# Fitting a nanobody to cytochrome c

A phenylalanine in a loop, near helices bearing alanines and charged residues, marks this site on a cytochrome c from Verrucomicrobiota. The binder is a 116-residue nanobody.

Target sequence: MKMQLTILSAALLLASPAAFGDAAAIYAKSCASCHGKDGTGNTKMGKKSGARDYTTAEGQKWSDAEGVKAILEGVKDGDKQKMKGYTGKITEAEAKELVAYIRTFKK

Starting nanobody: QVQLQESGGGLVQAGGSLRLSCAASGNTSSIVASGWYRQAPGKEREFVAGIILTTTFYADSVKGRFTISRDNAKNTVYLQMNSLKPEDTAVYYCAALKKFEVPPYWGQGTQVTVSS

The predicted pose of the binder on its target:
Amino acid sequence: MKMQLTILSAALLLASPAAFGDAAAIYAKSCASCHGKDGTGNTKMGKKSGARDYTTAEGQKWSDAEGVKAILEGVKDGDKQKMKGYTGKITEAEAKELVAYIRTFKK
Amino acid sequence: QVQLQESGGGLVQAGGSLRLSCAASGNTSSIVASGWYRQAPGKEREFVAGIILTTTFYADSVKGRFTISRDNAKNTVYLQMNSLKPEDTAVYYCAALKKFEVPPYWGQGTQVTVSS
């Protein structure tokens, strides 16, 4: 008897289109509570979690690939999650734009 | 406070080329990102191309055909559109983003029509 495995792959072939205006909106909505609207990390939550100060050279010492990974997968210190990941909420394309936007914060 | 003025739109045959320009004026010193969107009749506005610092981004439908560039001395962003197709027909909008500001500034749009 033939098993009718109906292929229900949600073949959403569309990756979310990247948009630089979306990067600023995503940052304001998802990142600013810890990293600050100005990127300094000078917030109550940012100080508690050790958020980077993106306005400094030291705060920018990470590769684009590391930044994308951190946004999508989050950052852990052992079993503790220092920053939550956004897989499923932020696409890889959006994460790349967000990284480029964050680079503009360096003074 | 920032004004964006598009130019370079028009009618072109399929396979042809156009170059769009977007001149920014006013308080432009904190613009960190610029880009192009388009809207065809009955469709939502969609991203076409963007530039943040030196990094460029393209919608999949235009990769390899369109090139975004920026001339900082002129405060002008360009969209070179090659190998145009009828489905590229739309009003093209320029957008510019000031650092730490949401939403971006928008131009009024320029019509691009690609005939078959």

All structures and outcomes here are computed, and none has been checked by experiment. Numbering runs sequentially along each chain and follows no antibody scheme. Each candidate is made from, and compared with, the best design so far, called the baseline.

## F57Y

The binder's Phe57, in CDR2, rests against target Lys96, Glu97 and Ala100. Does F57Y loosen the predicted hold on the target?

Yes, greatly. The candidate has no reliable bound arrangement. Tyrosine adds only a hydroxyl, so there may be no room or partner for that group.

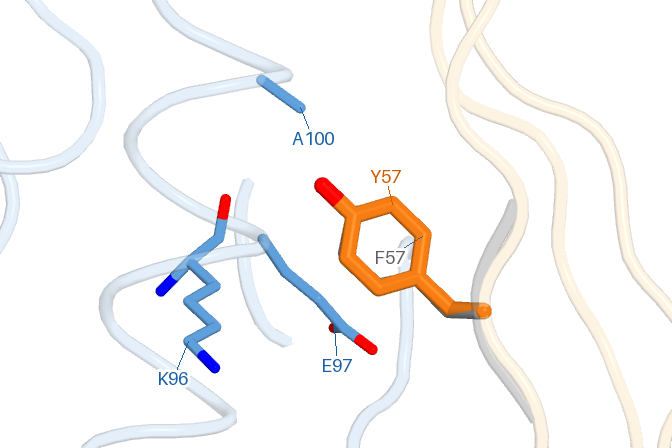
F57Y is overlaid on the earlier pose, with the old side chain gray, the new one orange, and target Lys96, Glu97 and Ala100 blue. Here and below, any dashes link polar atoms that lie close in one sampled model; the description keeps to bonds found in a majority of the models.

## I52E

Ile52, also in CDR2, touches target Phe20 and Ala100. Is I52E predicted to strengthen or weaken binding?

It is predicted to weaken it sharply, and no dependable complex emerges. Burying a charge between two nonpolar side chains is probably too costly.

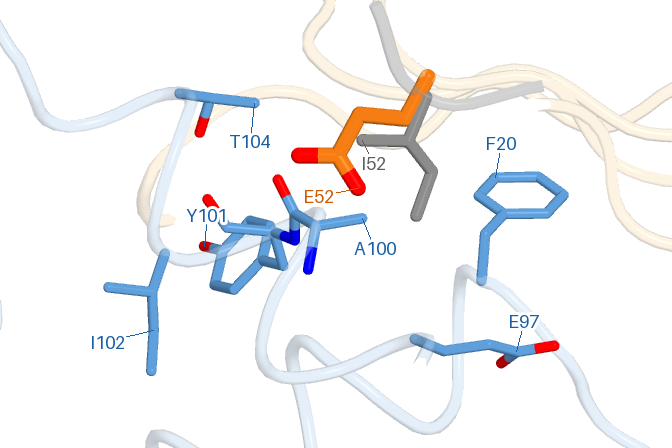
I52E is overlaid on the earlier pose, near target residues including Phe20, Glu97 and Ala100.

## K99R

Lys99 in CDR3 hydrogen-bonds to the backbone of target Thr104 and lies against that residue and Phe105. Would K99R help or hurt the modelled interaction?

Neither, really, so the baseline stays. Arginine keeps the hydrogen bond and the Phe105 contact, which suggests that either long, positive side chain can serve.

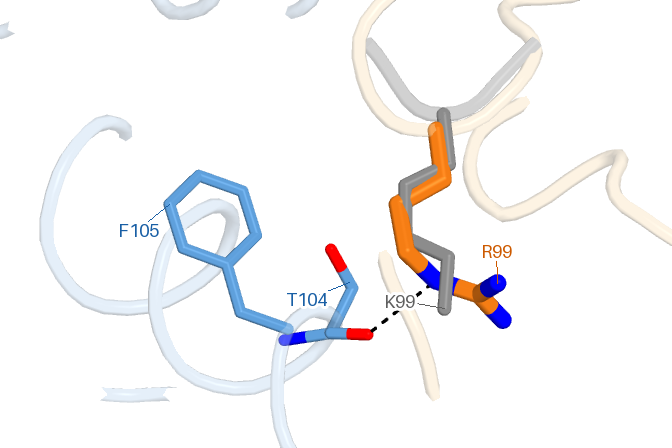
K99R is shown beside target Thr104 and Phe105.

## T55F

Thr55 in CDR2 has no lasting contact with the target. Is it true that T55F would impair predicted recognition?

No, predicted recognition improves, and T55F joins the baseline. The new ring reaches target Asp64, Ala100 and Arg103, probably covering surface that threonine is too short to reach.

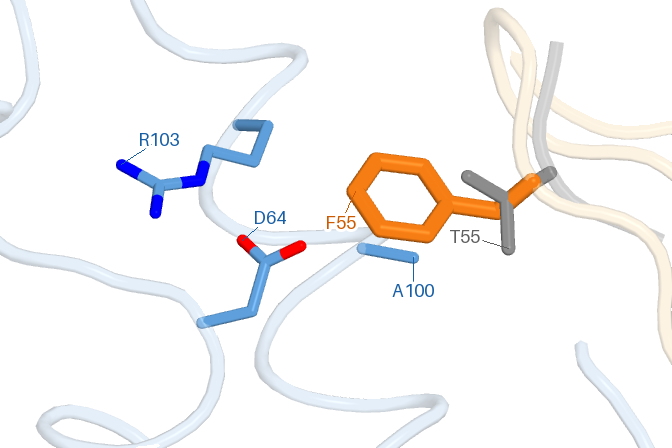
T55F is shown with target Asp64, Ala100 and Arg103.

## K99R again

In this baseline, the binder's Lys99 still bonds to the backbone of target Thr104 and touches Phe105. Should K99R be avoided here?

Not necessarily: predicted binding is about the same, and lysine stays. Arginine makes the same contacts, apparently adding nothing.

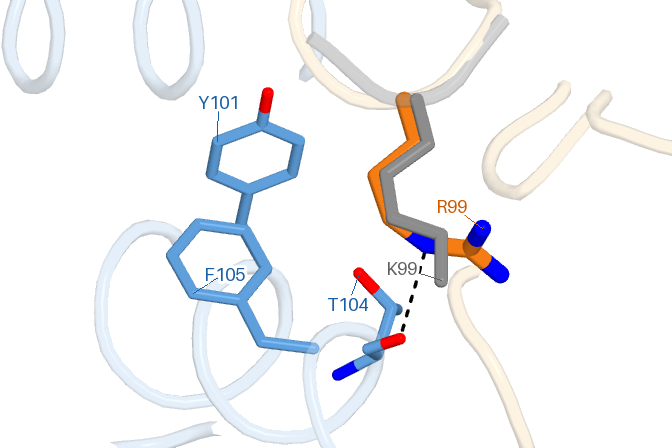
K99R is shown near target Tyr101, Thr104 and Phe105.

## E101H

Glu101 in CDR3 only grazes target Ala24. Does E101H improve the computed affinity?

No, computed affinity falls steeply, and the candidate cannot be placed on the target with any certainty. So faint a contact does not explain so large a loss.

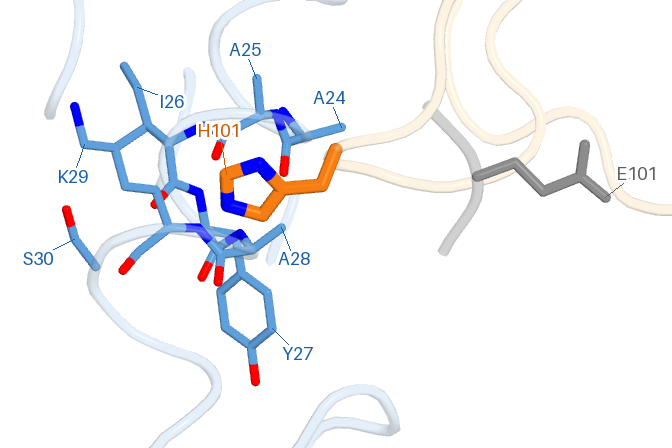
E101H is overlaid on the earlier pose, beside the target stretch from Ala24 to Ser30.

## E101R

Does E101R, which reverses the charge of that same binder glutamate near target Ala24, reduce the predicted hold?

Yes, though less than histidine does. Arginine still brushes Ala24, but target Tyr101 loses its contact with binder Val32 and its hydrogen bond to the backbone of binder Phe100. Both replacements suggest that the glutamate matters indirectly, perhaps by supporting the shape of CDR3.

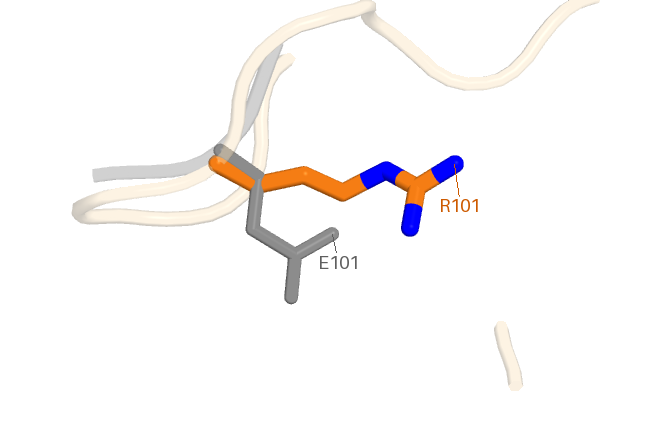
E101R is shown with no target residue close enough to draw.

## F57D

The binder's Phe57 lies across target Lys96, Glu97 and Ala100. Is F57D expected to strengthen or weaken binding?

It is expected to weaken it. Aspartate gives up the ring's contacts and puts a negative charge near Glu97, where repulsion is likely. Binder Phe55 also trades target Asp64 and Arg103 for Lys96 and Glu97.

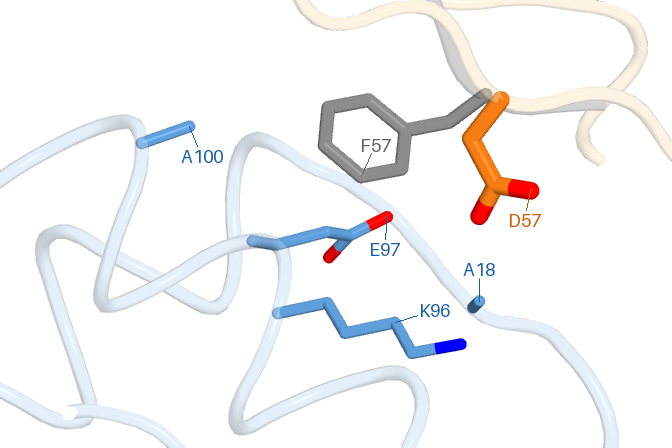
F57D is shown with target Ala18, Lys96, Glu97 and Ala100.

## L53T

Leu53 in CDR2 leans on target Arg103 and Thr104. Would L53T help or hurt the predicted interaction?

It would hurt. Threonine loses Arg103 and only skims Thr104, so it seems too short, and perhaps too polar, to cover this part of the helix.

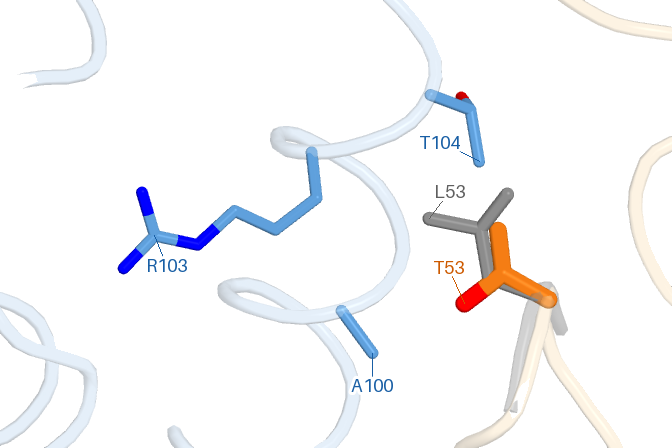
L53T is shown beside target Ala100, Arg103 and Thr104.

## F57L

F57L puts a branched, nonpolar side chain where the binder's ring meets target Lys96, Glu97 and Ala100. Is it true that modelled recognition would suffer?

True, and badly, with no trustworthy pose for the candidate. Since tyrosine, aspartate and leucine all fare worse, the position appears to need phenylalanine's flat, unsubstituted ring.

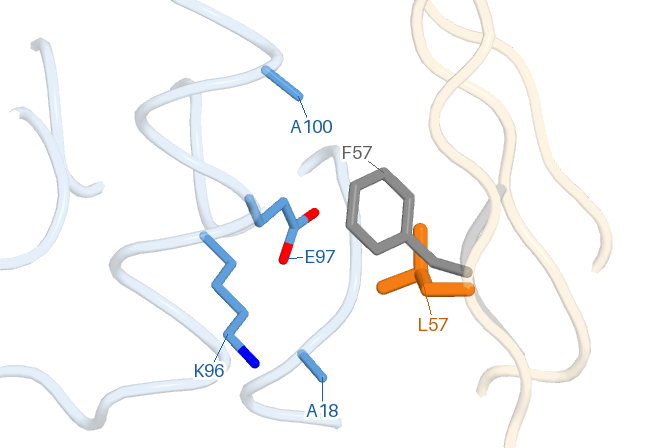
F57L is shown with target Ala18, Lys96, Glu97 and Ala100.

## F100K

Phe100 in CDR3 sits against target Lys37, Asp38 and Phe105, while its backbone hydrogen-bonds to target Tyr101. Should F100K be avoided?

Yes, predicted binding drops. Lysine retains only the contact with Asp38. An opposite charge nearby apparently cannot make up for the lost ring and backbone bond.

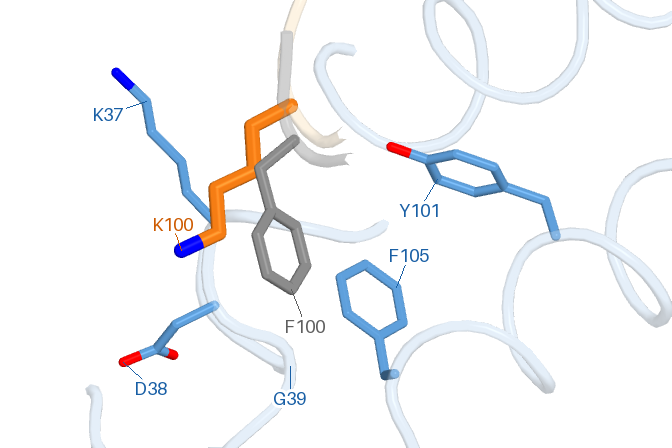
F100K is shown among target Lys37, Asp38, Gly39, Tyr101 and Phe105.

## P104L

The binder's Pro104, late in CDR3, makes no consistent contact with the target. Does P104L improve predicted affinity?

Yes, predicted affinity rises, and the edit is carried forward. Leucine meets target Phe20 and Gly21, and binder Phe47 now reaches Phe20 too. Fuller coverage of this loop seems to outweigh losses elsewhere: binder Val32 leaves target Tyr101, and binder Lys99 loses its hydrogen bond and its contact with target Phe105.

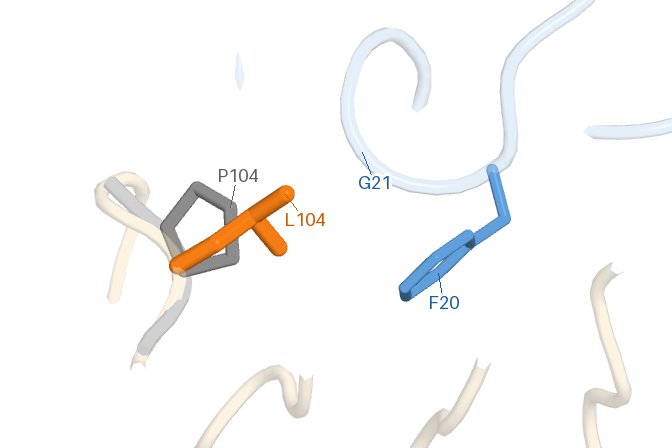
P104L is shown beside target Phe20 and Gly21.

## L53F

The binder's Leu53 touches target Arg103 and Thr104. Does L53F reduce how well the nanobody is predicted to hold on?

Yes, by a wide margin. The ring keeps Arg103 but loses Thr104, and binder Phe55 loses Arg103, although binder Ile52 gains target Tyr101. With threonine seemingly too small and phenylalanine possibly crowding its neighbor, leucine looks the best fit of the three.

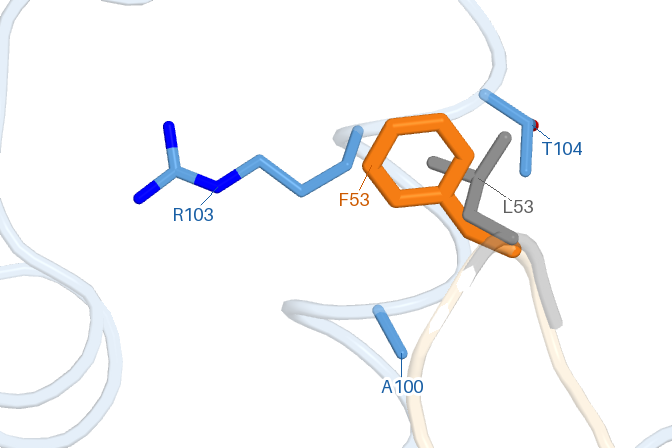
L53F is shown with target Ala100, Arg103 and Thr104.

## K99Y

In the current baseline, the binder's Lys99 makes only glancing contact with target Thr104. Is K99Y predicted to strengthen or weaken binding?

It is predicted to weaken it severely, leaving no well-defined complex. That light contact offers little explanation, but the tolerance for arginine suggests that a flexible, positive side chain matters here.

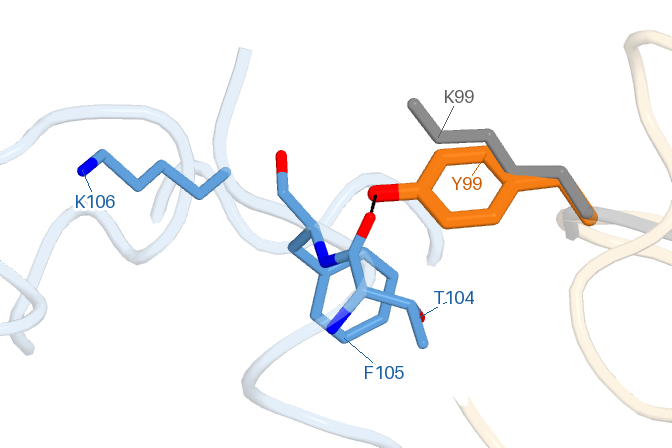
K99Y is shown near target Thr104, Phe105 and Lys106.

## A95L

Ala95, at the base of CDR3, touches target Phe20. Would A95L help or hurt the computed interaction?

It would help, and A95L enters the baseline. Leucine also touches Phe20, probably filling the space beside the ring more completely. Binder Tyr37 swaps its packing against Phe20 for a hydrogen bond to that residue's backbone, while binder Phe57 gains contact with Phe20 and binder Leu104 loses it. Binder Val32 returns to target Tyr101.

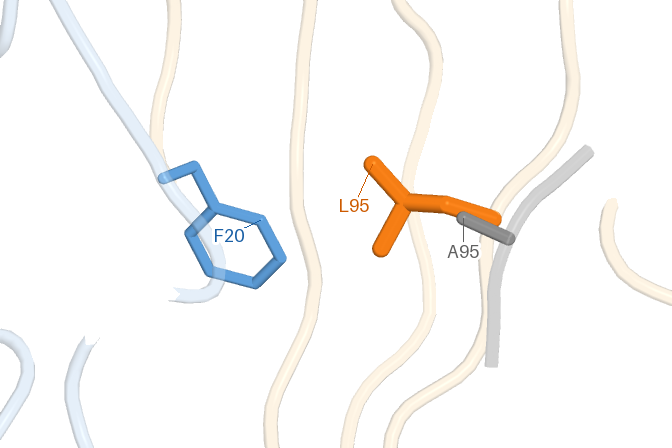
A95L is shown beside target Phe20.

## K98L

Lys98 in CDR3 has no regular partner on the target. Is it true that K98L would impair predicted recognition?

No, predicted recognition holds about steady, and the baseline is kept. Leucine finds no partner either. Binder Val102 gains target Ala24, while binder Lys99 loses the hydrogen bond and contacts it has regained with target Thr104 and Phe105.

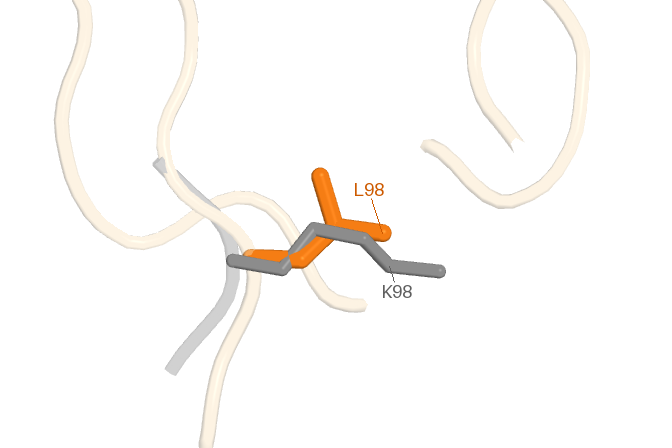
K98L is shown with no target residue near enough to draw.

## T55F+A95L+P104L

Which design comes out best overall? It is T55F+A95L+P104L, which has a well-defined modelled interface and is predicted to bind far better than the start.

Final nanobody: QVQLQESGGGLVQAGGSLRLSCAASGNTSSIVASGWYRQAPGKEREFVAGIILTFTFYADSVKGRFTISRDNAKNTVYLQMNSLKPEDTAVYYCLALKKFEVPLYWGQGTQVTVSS

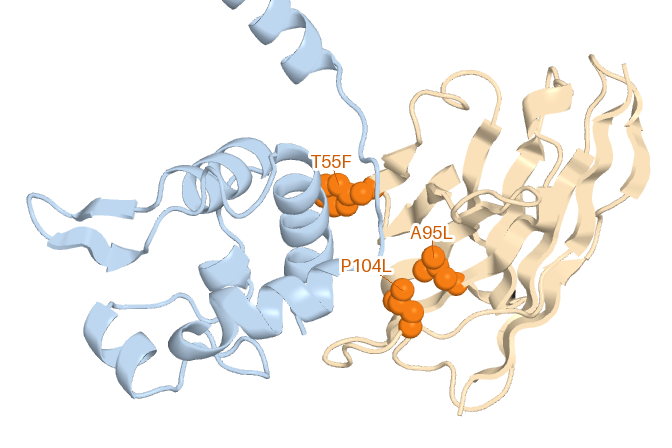
The whole final complex is shown with the target pale blue, the binder pale orange and the side chains of T55F+A95L+P104L as orange spheres.

So what does this target want from a binder?

The predictions favor a nonpolar enclosure for target Phe20, built from binder Ala33, Phe47, Ile52, Phe57 and Leu95. Binder Tyr37 bonds to that loop's backbone, and binder Leu104 covers neighboring target Gly21. Along the target helix from Lys96 to Thr104, they favor leucine at binder position 53 and phenylalanines at 55 and 57. In CDR3, they favor phenylalanine at 100 against target Lys37, Asp38 and Phe105, lysine or arginine at 99, and glutamate at 101 despite its scant contact.

They disfavor the charges tried at binder positions 52, 57 and 100, threonine or phenylalanine at 53, tyrosine or leucine at 57, tyrosine at 99, and histidine or arginine at 101. Every predicted gain comes from replacing a small residue with a larger nonpolar one within reach of the target, while leaving the bulky side chains already at the interface in place.